Biochemist: The target is a PRC-barrel domain-containing protein from Archaea, and the binder is an antibody Fv.
Target sequence: MTRKYIIARQLGGKAVITASGEKIGRLDDVVVNEVTGGLVSILVEPEPSAKANMPYPKDERGYCQIPYDRVNAVGEMVVIRDID
Starting heavy-chain and light-chain variable domains: VH: QVQLQQSGPELVRPGVSVKISCKGSGHTSTNYLIHWVRQSHVKSLEWIGVINPALDFINYNQRFKGKATMTVDKSSSTAYLELARLTSEDSAIYYCSRSSLVSPVEFEYWGQGTTLTVSS VL: DIMLTQSPLSLPVSLGDQASISCRSSQGIDPDDPDSYFEWYLQKPGQSPKLLIYKISNRASGVPDRFSGSGSGTDFILKISRVEAEDLGVYYCFQVSDTSITFGGGTKLEIK

Predicted complex (target, then binder):
């Protein structure tokens, strides 16, 4: 019964880009720690051109779950580490 | 340079409510966490809660549920803490603080504090 | 809630002394849990608190290397190798666990 993480909703999608500027998709929702509000992961609708190179797990809709340690910044855009 | 400017000191009677503001400037992101912390002589520092202005996320310390209400006006970058049914035990300095989503409890930026005095 | 007990409550020092401030947690703090935190804050006279140490031992930006944090389990220590006048104030430990976010009661570092 210990639900530690929750989905926090946001309206409208932000672009998700790598530090080098490659657009990889659009932010859907975020997963946060229910106590702190800290980012656990982001849910990203991938660009069609990027989906084959994405090393992240996908849900039934094809959306990627990108863990928080890959997220550099969250502003007008979401910036993640470059994909190795 | 993130700066958090809080509203001025409040002197109020028991039983009323007060609303303290915290206006942010000098930052480029709307995705951050705002915390409220109070400091009294008796209990020192107490964490009140956290709100994310860009998401539907809010969490209160259980000890402040029913006492504190946190809100944000995104258009003015201003967070608010409302305190209800005030007693002398609510007399304290109230701070707002900001953290990032990836370092959610590293309180890097603090407002100057708002002194609340509840007198009979 | 997890209680944090600091000692001493007041620590008079001479400039240049080494200072040690202790914080004991009522429950163990797992350094490998990404959702657990242990931190130190300094509040100088007339100022808001400032982060000194995060995740037990990491200095925050701009914090001199004369500050060091250590500890595990329930026992944590902040050390200042050579106290300077700018170090005076009240030091607070701070923790986050699954169910609570709490501060210690404070230790006042002052000139004797």
């Amino acid at each position: 019964m210990t639900r530690k993480y929750i989905i926090a909703r946001q309206l409208g999608g932000k672009a998700v880009i790598t530090a080098s500027g490659e657009k990889i998709g659009r932010l859907d929702d975020v997963v946060v720690n229910e106590v702190t509000g800290g980012l656990v992961s982001i849910l990203v609708e991938p660009e069609p051109s990027a989906k084959a190179n994405m090393p992240y797990p996908k849900d039934e809709r094809g959306y990627c779950q990108i863990p928080y340690d890959r997220v550099n910044a969250v502003g007008e855009m979401v910036v993640i580490r470059d994909i190795d | 340079q993130v700066q958090l400017q809080q509203s001025g000191p409040e002197l109020v009677r028991p039983g009323v409510s007060v609303k303290i503001s915290c206006k942010g400037s000098g930052h480029t992101s709307t995705n951050y966490l705002i915390h409220w912390v109070r400091q009294s002589h008796v209990k020192s520092l107490e964490w009140i809660g956290v709100i994310n202005p860009a998401l539907d996320f809010i969490n209160y310390n259980q000890r402040f549920k029913g006492k504190a209400t946190m809100t944000v006006d995104k258009s003015s970058s201003t967070a608010y803490l409302e305190l209800a049914r005030l007693t002398s035990e609510d007399s304290a300095i109230y701070y707002c603080s900001r953290s990032s989503l990836v370092s959610p409890v590293e309180f890097e930026y603090w407002g100057q504090g708002t002194t609340l005095t509840v007198s009979s | 809630d997890i209680m944090l007990t600091q000692s001493p409550l007041s620590l008079p020092v001479s400039l240049g002394d080494q200072a040690s401030i202790s914080c004991r947690s009522s429950q163990g703090i797992d350094p490998d849990d990404p959702d657990s935190y242990f931190e130190w804050y300094l509040q100088k006279p007339g100022q808001s608190p400032k982060l000194l140490i995060y995740k037990i031992s990491n200095r925050a930006s701009g914090v001199p290397d004369r500050f060091s944090g250590s500890g595990s389990g329930t026992d944590f220590i902040l050390k200042i190798s050579r106290v300077e006048a700018e170090d005076l104030g009240v030091y607070y430990c701070f923790q986050v666990s699954d169910t609570s976010i709490t501060f210690g009661g404070g230790t006042k570092l002052e000139i004797k």
Every structure and every verdict on binding here comes from a prediction model; no assay has tested any of it. Residue numbers simply run along each chain.

Biochemist: The first step is heavy-chain T30W, in CDR-H1. Thr30 only grazes the target's Lys14. With the mutation, is binding predicted to be tighter or weaker?

Structural biologist: Apparently neither; predicted binding looks unchanged, so Thr30 stays. Trp30 does pack against the target's Leu11 and Val74, but light-chain Asp35 loses its hydrogen bond to the target's Tyr5. The gain and the loss may offset each other.

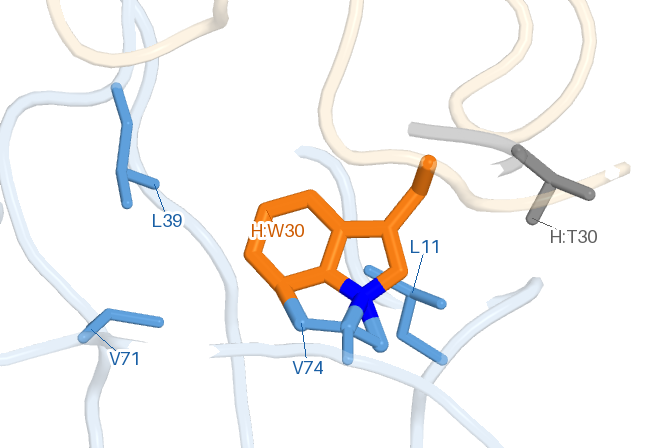
Heavy-chain T30W, with the old side chain gray, the new one orange and the target's Leu11, Leu39, Val71 and Val74 blue. Each close-up shows one of several predicted models, with close polar atoms joined by dashes; the text counts only contacts that most of the models share.

Biochemist: Next, heavy-chain L101F in CDR-H3. Leu101 pairs backbone to backbone with the target's Leu39, and its side chain packs on Val74. Would you keep the variant or drop it?

Structural biologist: There is no case for either; the model sees no real shift in binding, so Leu101 stays. Phe101 retains the backbone pairing but packs on the target's Leu39 and Tyr68 instead of Val74. Nearby, heavy-chain Asn31 and Ser29 lose their contacts with Val74, which may cancel what the larger ring adds.

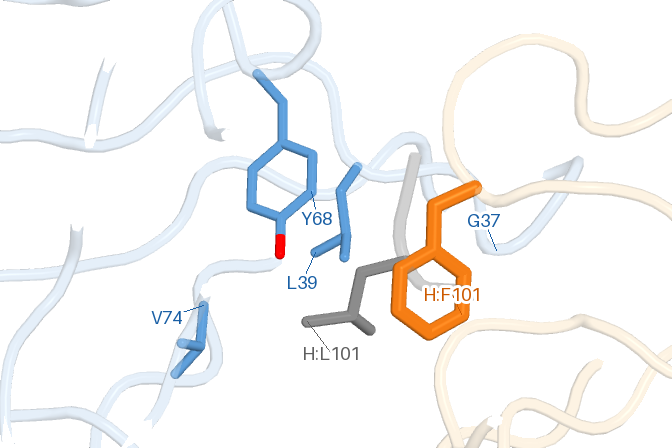
Heavy-chain L101F beside the target's Gly37, Leu39, Tyr68 and Val74.

Biochemist: This step pairs heavy-chain N31I, in CDR-H1, with light-chain S97I, in CDR-L3. Asn31 packs on the target's Val74, while Ser97 hardly meets Val35. Any predicted benefit from the two together?

Structural biologist: Yes, a predicted benefit, and both mutations go into the best design so far. Ile31 packs on the target's Leu11 and Val74 and gains a backbone-to-backbone hydrogen bond with Val74. Light-chain Ile97 has no steady contact. A greasy side chain plausibly suits Leu11 and Val74 better than a polar Asn, but the mutations arrive together, so neither can claim the credit.

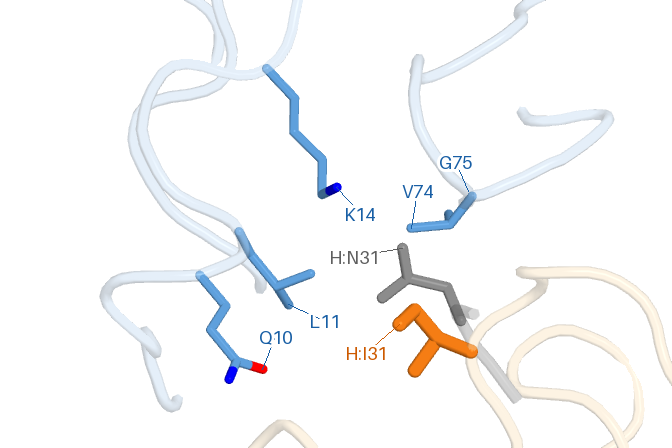
Heavy-chain N31I near the target's Gln10, Leu11, Lys14, Val74 and Gly75.

Biochemist: Now heavy-chain L101F on this new background. Here Leu101 has only its backbone pairing with the target's Leu39. Does the model expect tighter binding or weaker?

Structural biologist: Tighter, by prediction, so Phe101 joins the best design so far. This time the ring packs among the target's Val30, Val32, Gly38, Leu39 and Val74, and the backbone pairing remains. Heavy-chain Asn52 also gains a side-chain hydrogen bond to the backbone of Gly37. A large nonpolar ring probably suits this valine-rich patch, and the changed surroundings may be what lets it settle there.

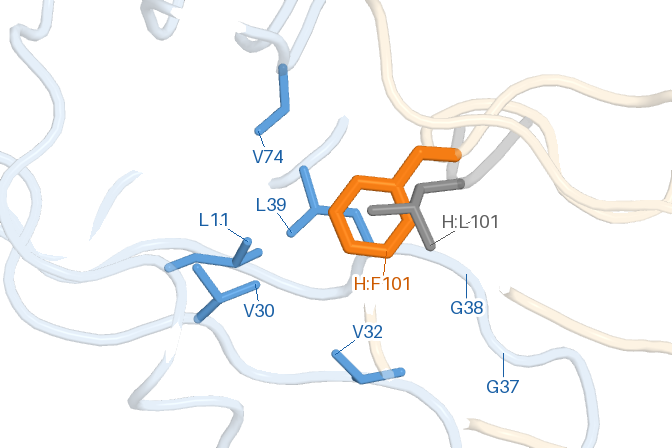
Heavy-chain L101F among the target's Leu11, Val30, Val32, Gly37, Gly38, Leu39 and Val74.

Biochemist: Heavy-chain L33E comes next, in CDR-H1. Leu33 packs on the target's Gly37. Keep the variant or drop it?

Structural biologist: Drop it; predicted binding suffers badly. The model can no longer place residue 33 with any confidence. Glu brings a negative charge to a spot where Leu makes a nonpolar contact, which is a likely reason for the loss.

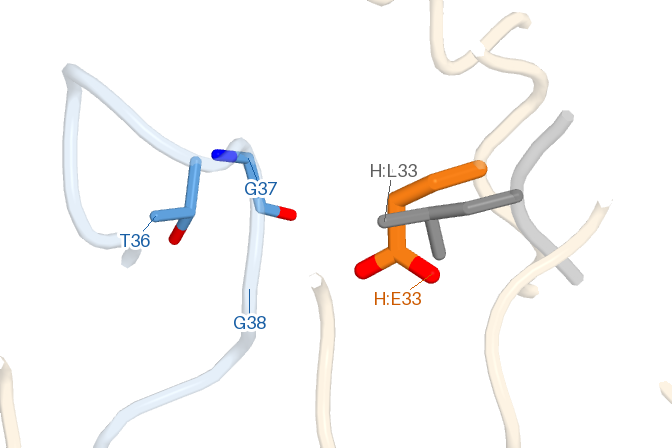
Heavy-chain L33E near the target's Thr36, Gly37 and Gly38.

Biochemist: Then heavy-chain N52G, in CDR-H2. The Asn52 side chain hydrogen-bonds to the backbone of the target's Gly37. Does removing that side chain bring any predicted gain?

Structural biologist: None; the model expects weaker binding, and Asn52 stays. Gly52 has no side chain to make that hydrogen bond and keeps no steady contact. Heavy-chain Leu55 also loses its packing on the target's Ala8 and Leu11. The missing hydrogen bond probably accounts for part of the drop.

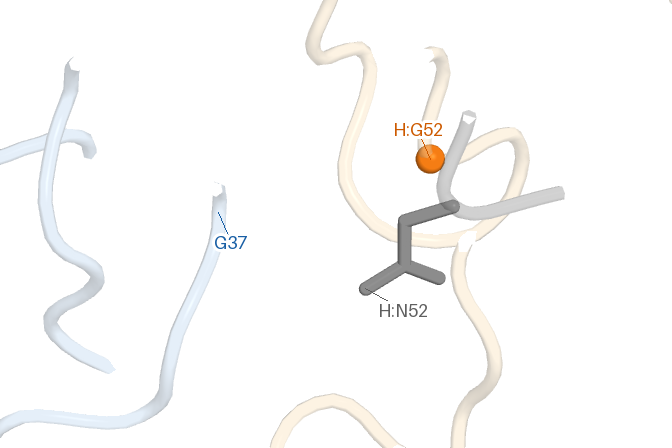
Heavy-chain N52G beside the target's Gly37.

Biochemist: The next step joins two heavy-chain mutations, L33M and F101W. Leu33 packs on the target's Gly37, and Phe101 sits among Val30, Val32, Gly38, Leu39 and Val74. Tighter or weaker, as predicted?

Structural biologist: Weaker, it seems, so both are left out. Met33 still packs on Gly37. Trp101 keeps all of Phe101's contacts, adds Leu11 and makes a side-chain hydrogen bond to the backbone of Gly37. However, Asn52 loses its own bond to that backbone, and Leu55 gives up Ala8 and Val32. Those losses may outweigh the gains, though the pair can't show which mutation is responsible.

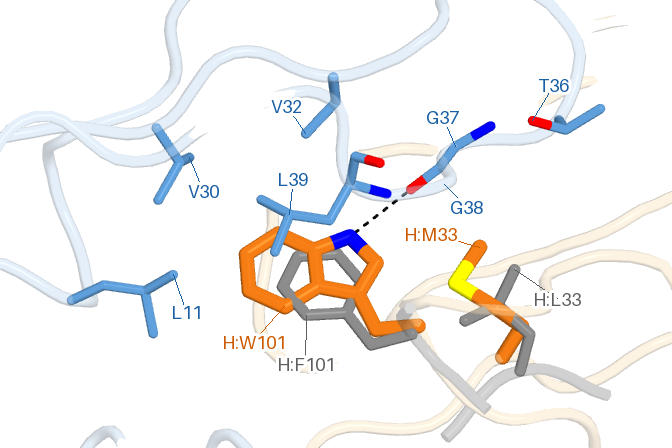
Heavy-chain F101W and L33M with the target's Leu11, Val30, Val32, Thr36, Gly37, Gly38 and Leu39.

Biochemist: Another heavy-chain pair: F57W, in CDR-H2, with F101W. Phe57 packs on the target's Ile6, Glu34, Thr36 and Gly37, and Phe101 still fills its valine-rich patch. Would you carry this variant forward?

Structural biologist: No, drop it; binding is predicted to be worse. Trp57 touches the same four residues as Phe57, so its extra bulk buys no new partner. Trp101 again reaches Leu11 and the Gly37 backbone while Asn52 loses its hydrogen bond there. That loss may matter, but the two mutations can't be separated.

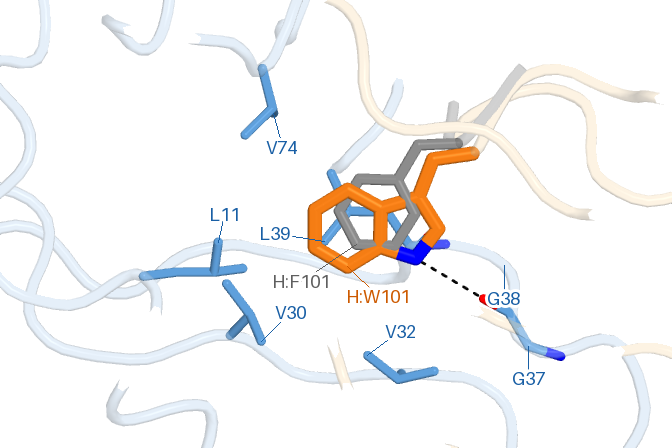
Heavy-chain F101W near the target's Leu11, Val30, Val32, Gly37, Gly38, Leu39 and Val74.

Biochemist: This step combines heavy-chain F101Y with light-chain D35T, in CDR-L1. Light-chain Asp35 forms a salt bridge with the target's Arg3 and hydrogen bonds to Tyr5 and Asn33. Any predicted benefit?

Structural biologist: No, a large predicted liability, and neither is kept. Tyr101 holds the backbone pairing but packs only on Leu39, while Thr35 just brushes Thr2 and Asn33. Thr has no charge with which to replace the salt bridge, a probable part of the problem. How much comes from each mutation remains open.

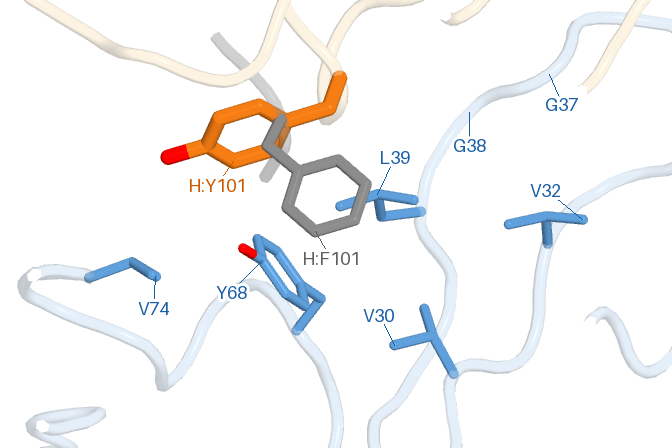
Heavy-chain F101Y beside the target's Val30, Val32, Gly37, Gly38, Leu39, Tyr68 and Val74.

Biochemist: On to heavy-chain F57I by itself. Phe57 lies against the target's Ile6, Glu34, Thr36 and Gly37. Is the predicted binding stronger or weaker with Ile?

Structural biologist: Stronger, by prediction, so Ile57 enters the best design so far. It packs on the target's Ile6, Val32 and Glu34, letting go of Thr36 and Gly37. Light-chain Lys55 gains a hydrogen bond to Tyr68, and light-chain Thr99 now reaches Met1. A smaller aliphatic side chain may simply fit better beside Ile6 and Val32.

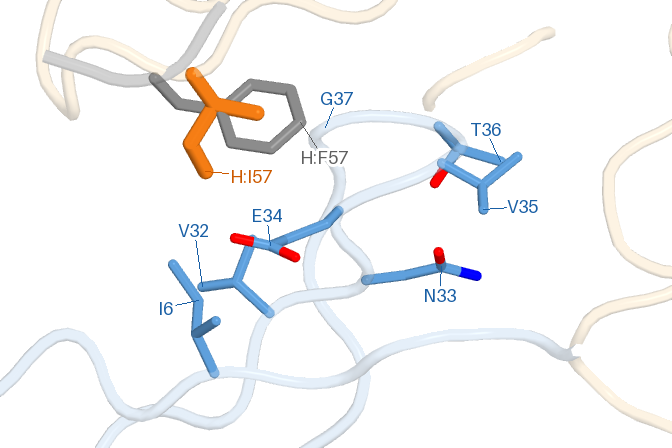
Heavy-chain F57I near the target's Ile6, Val32, Asn33, Glu34, Val35, Thr36 and Gly37.

Biochemist: Now light-chain T99N, in CDR-L3. Thr99 packs on the target's Met1 and Val35. Keep it or drop it?

Structural biologist: Either way; the model sees no shift in binding, and Thr99 stays. Asn99 makes only a faint contact with Val35, and light-chain Pro34 loses its packing on Tyr68. The contacts alone would suggest some harm, so they don't explain the tie.

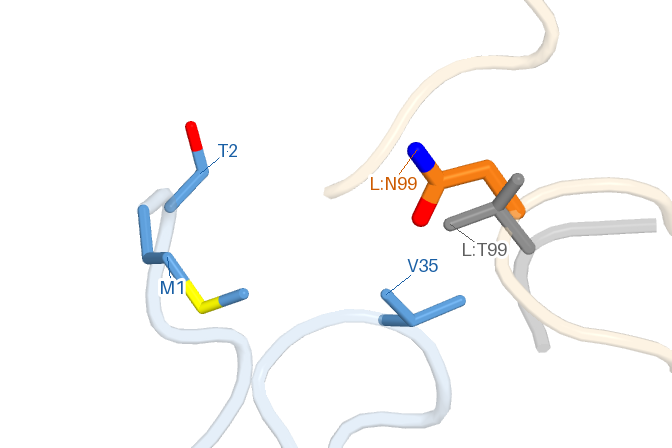
Light-chain T99N beside the target's Met1, Thr2 and Val35.

Biochemist: The same position again, as light-chain T99D. Thr99 still has Met1 and Val35 as its partners. Does a negative charge help, by prediction?

Structural biologist: No benefit, no harm in the predicted binding, so Thr99 remains. Asp99 packs on Thr2 and Val35 rather than Met1 and Val35. The charge finds no salt bridge, which may be why it adds nothing.

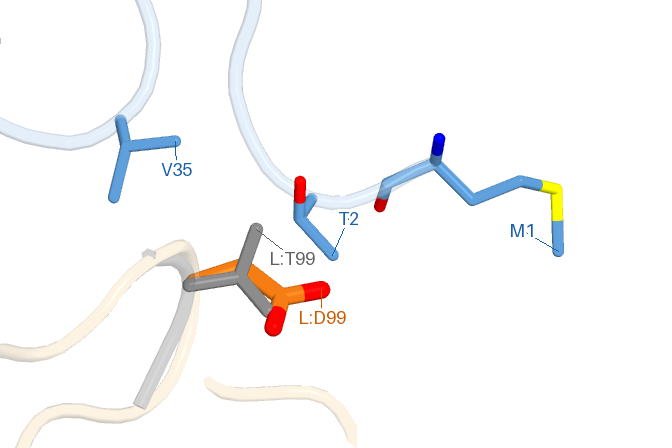
Light-chain T99D beside the target's Met1, Thr2 and Val35.

Biochemist: Next, heavy-chain L33S/L55E. Leu33 packs on the target's Gly37, and Leu55, in CDR-H2, on Ala8, Gln10, Leu11 and Val32. Is tighter or weaker binding predicted?

Structural biologist: Far weaker, it seems, and both leucines stay. Neither new residue can be placed with confidence. Swapping two nonpolar side chains for a small polar one and a charged one likely removes much of the greasy contact, but the shares can't be divided.

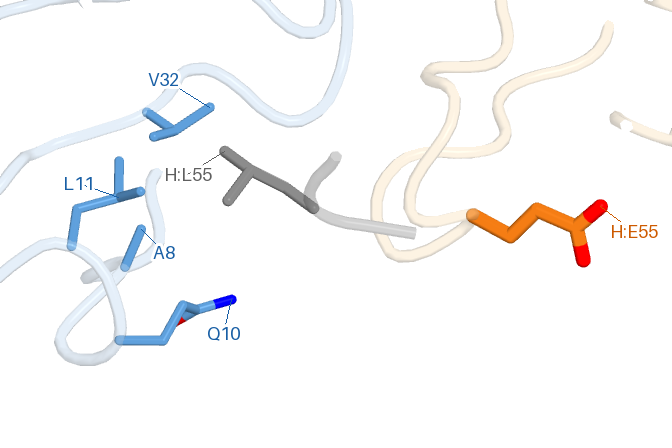
Heavy-chain L55E, laid onto the earlier design's pose, near the target's Ala8, Gln10, Leu11 and Val32.

Biochemist: Then heavy-chain F101V. Phe101 packs on the target's Val30, Val32, Gly38, Leu39 and Val74, with its backbone paired to Leu39. Would you keep Val there?

Structural biologist: Drop it; predicted binding falls a long way. Val101 keeps the backbone pairing but packs only on Leu39 and Tyr68, and heavy-chain Ile31 loses its backbone bond with Val74. Val is nonpolar too, so size is the likelier issue: it seems too small to span the patch.

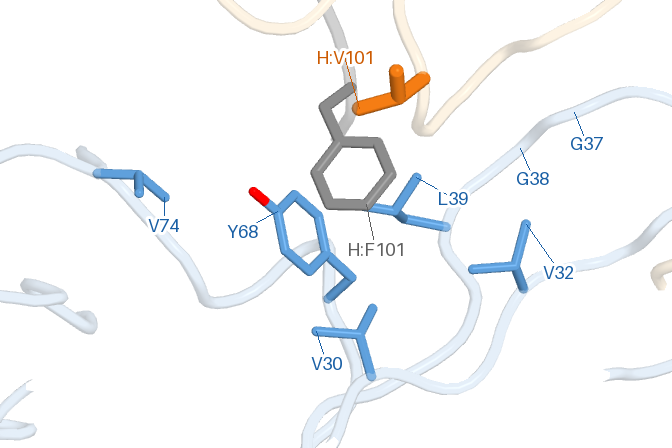
Heavy-chain F101V near the target's Val30, Val32, Gly37, Gly38, Leu39, Tyr68 and Val74.

Biochemist: And heavy-chain F101G with light-chain Y37A, in CDR-L1? Phe101 has the contacts just described, while light-chain Tyr37 only skims the target's Thr36 and Tyr68. Any predicted gain?

Structural biologist: None; it's a severe predicted liability, so both original residues stay. Gly101 retains just the backbone pairing with Leu39, and Ala37 has no steady contact. Losing the whole ring at 101 is a plausible cause, though Y37A comes along with it.

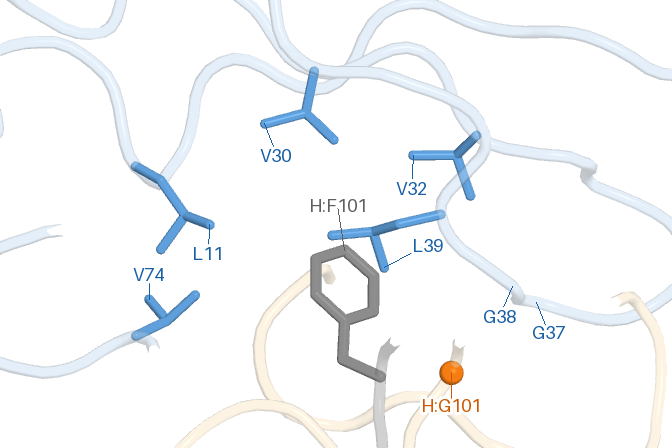
Heavy-chain F101G near the target's Leu11, Val30, Val32, Gly37, Gly38, Leu39 and Val74.

Biochemist: So which design finishes as the best?

Structural biologist: The one carrying heavy-chain N31I, L101F and F57I with light-chain S97I. Its predicted binding is far better than the starting antibody's.
Final heavy-chain and light-chain variable domains: VH: QVQLQQSGPELVRPGVSVKISCKGSGHTSTIYLIHWVRQSHVKSLEWIGVINPALDIINYNQRFKGKATMTVDKSSSTAYLELARLTSEDSAIYYCSRSSFVSPVEFEYWGQGTTLTVSS VL: DIMLTQSPLSLPVSLGDQASISCRSSQGIDPDDPDSYFEWYLQKPGQSPKLLIYKISNRASGVPDRFSGSGSGTDFILKISRVEAEDLGVYYCFQVIDTSITFGGGTKLEIK

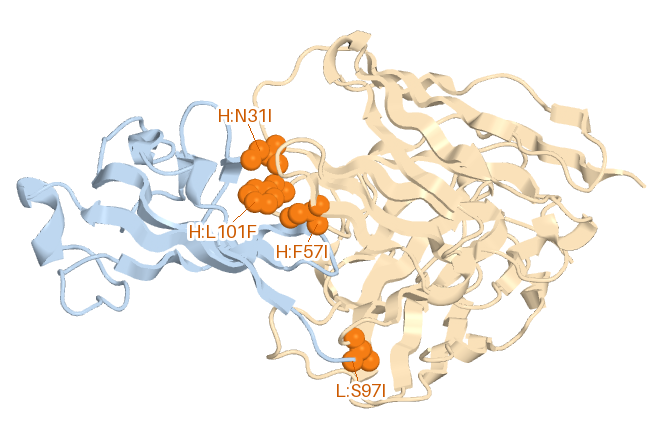
The whole final complex, with the target pale blue, the binder pale orange and the side chains that differ from the start shown as orange spheres.

Biochemist: What does this target want from a binder?

Structural biologist: The predictions favor a nonpolar heavy-chain core. Position 101 wants Phe: Val is far worse alone, and Tyr, Trp and Gly all fail in company with other mutations. Even Phe only pays off once N31I and S97I are present. Position 57 favors Ile over Phe. Leu suits 33, where Glu alone is ruinous, and probably 55, where Glu is tried only alongside L33S. Ile at 31 looks favorable, though it is never separated from S97I.

Polar groups earn their place where they have a definite partner. Heavy-chain Asn52 should keep its hydrogen bond to the Gly37 backbone. Light-chain Asp35, facing Arg3, Tyr5 and Asn33, looks worth keeping, though it is tested only together with F101Y. Heavy-chain 30 and light-chain 99 appear tolerant of the changes tried. What to avoid is charge against the greasy surface, and a side chain at 101 too small to fill its patch.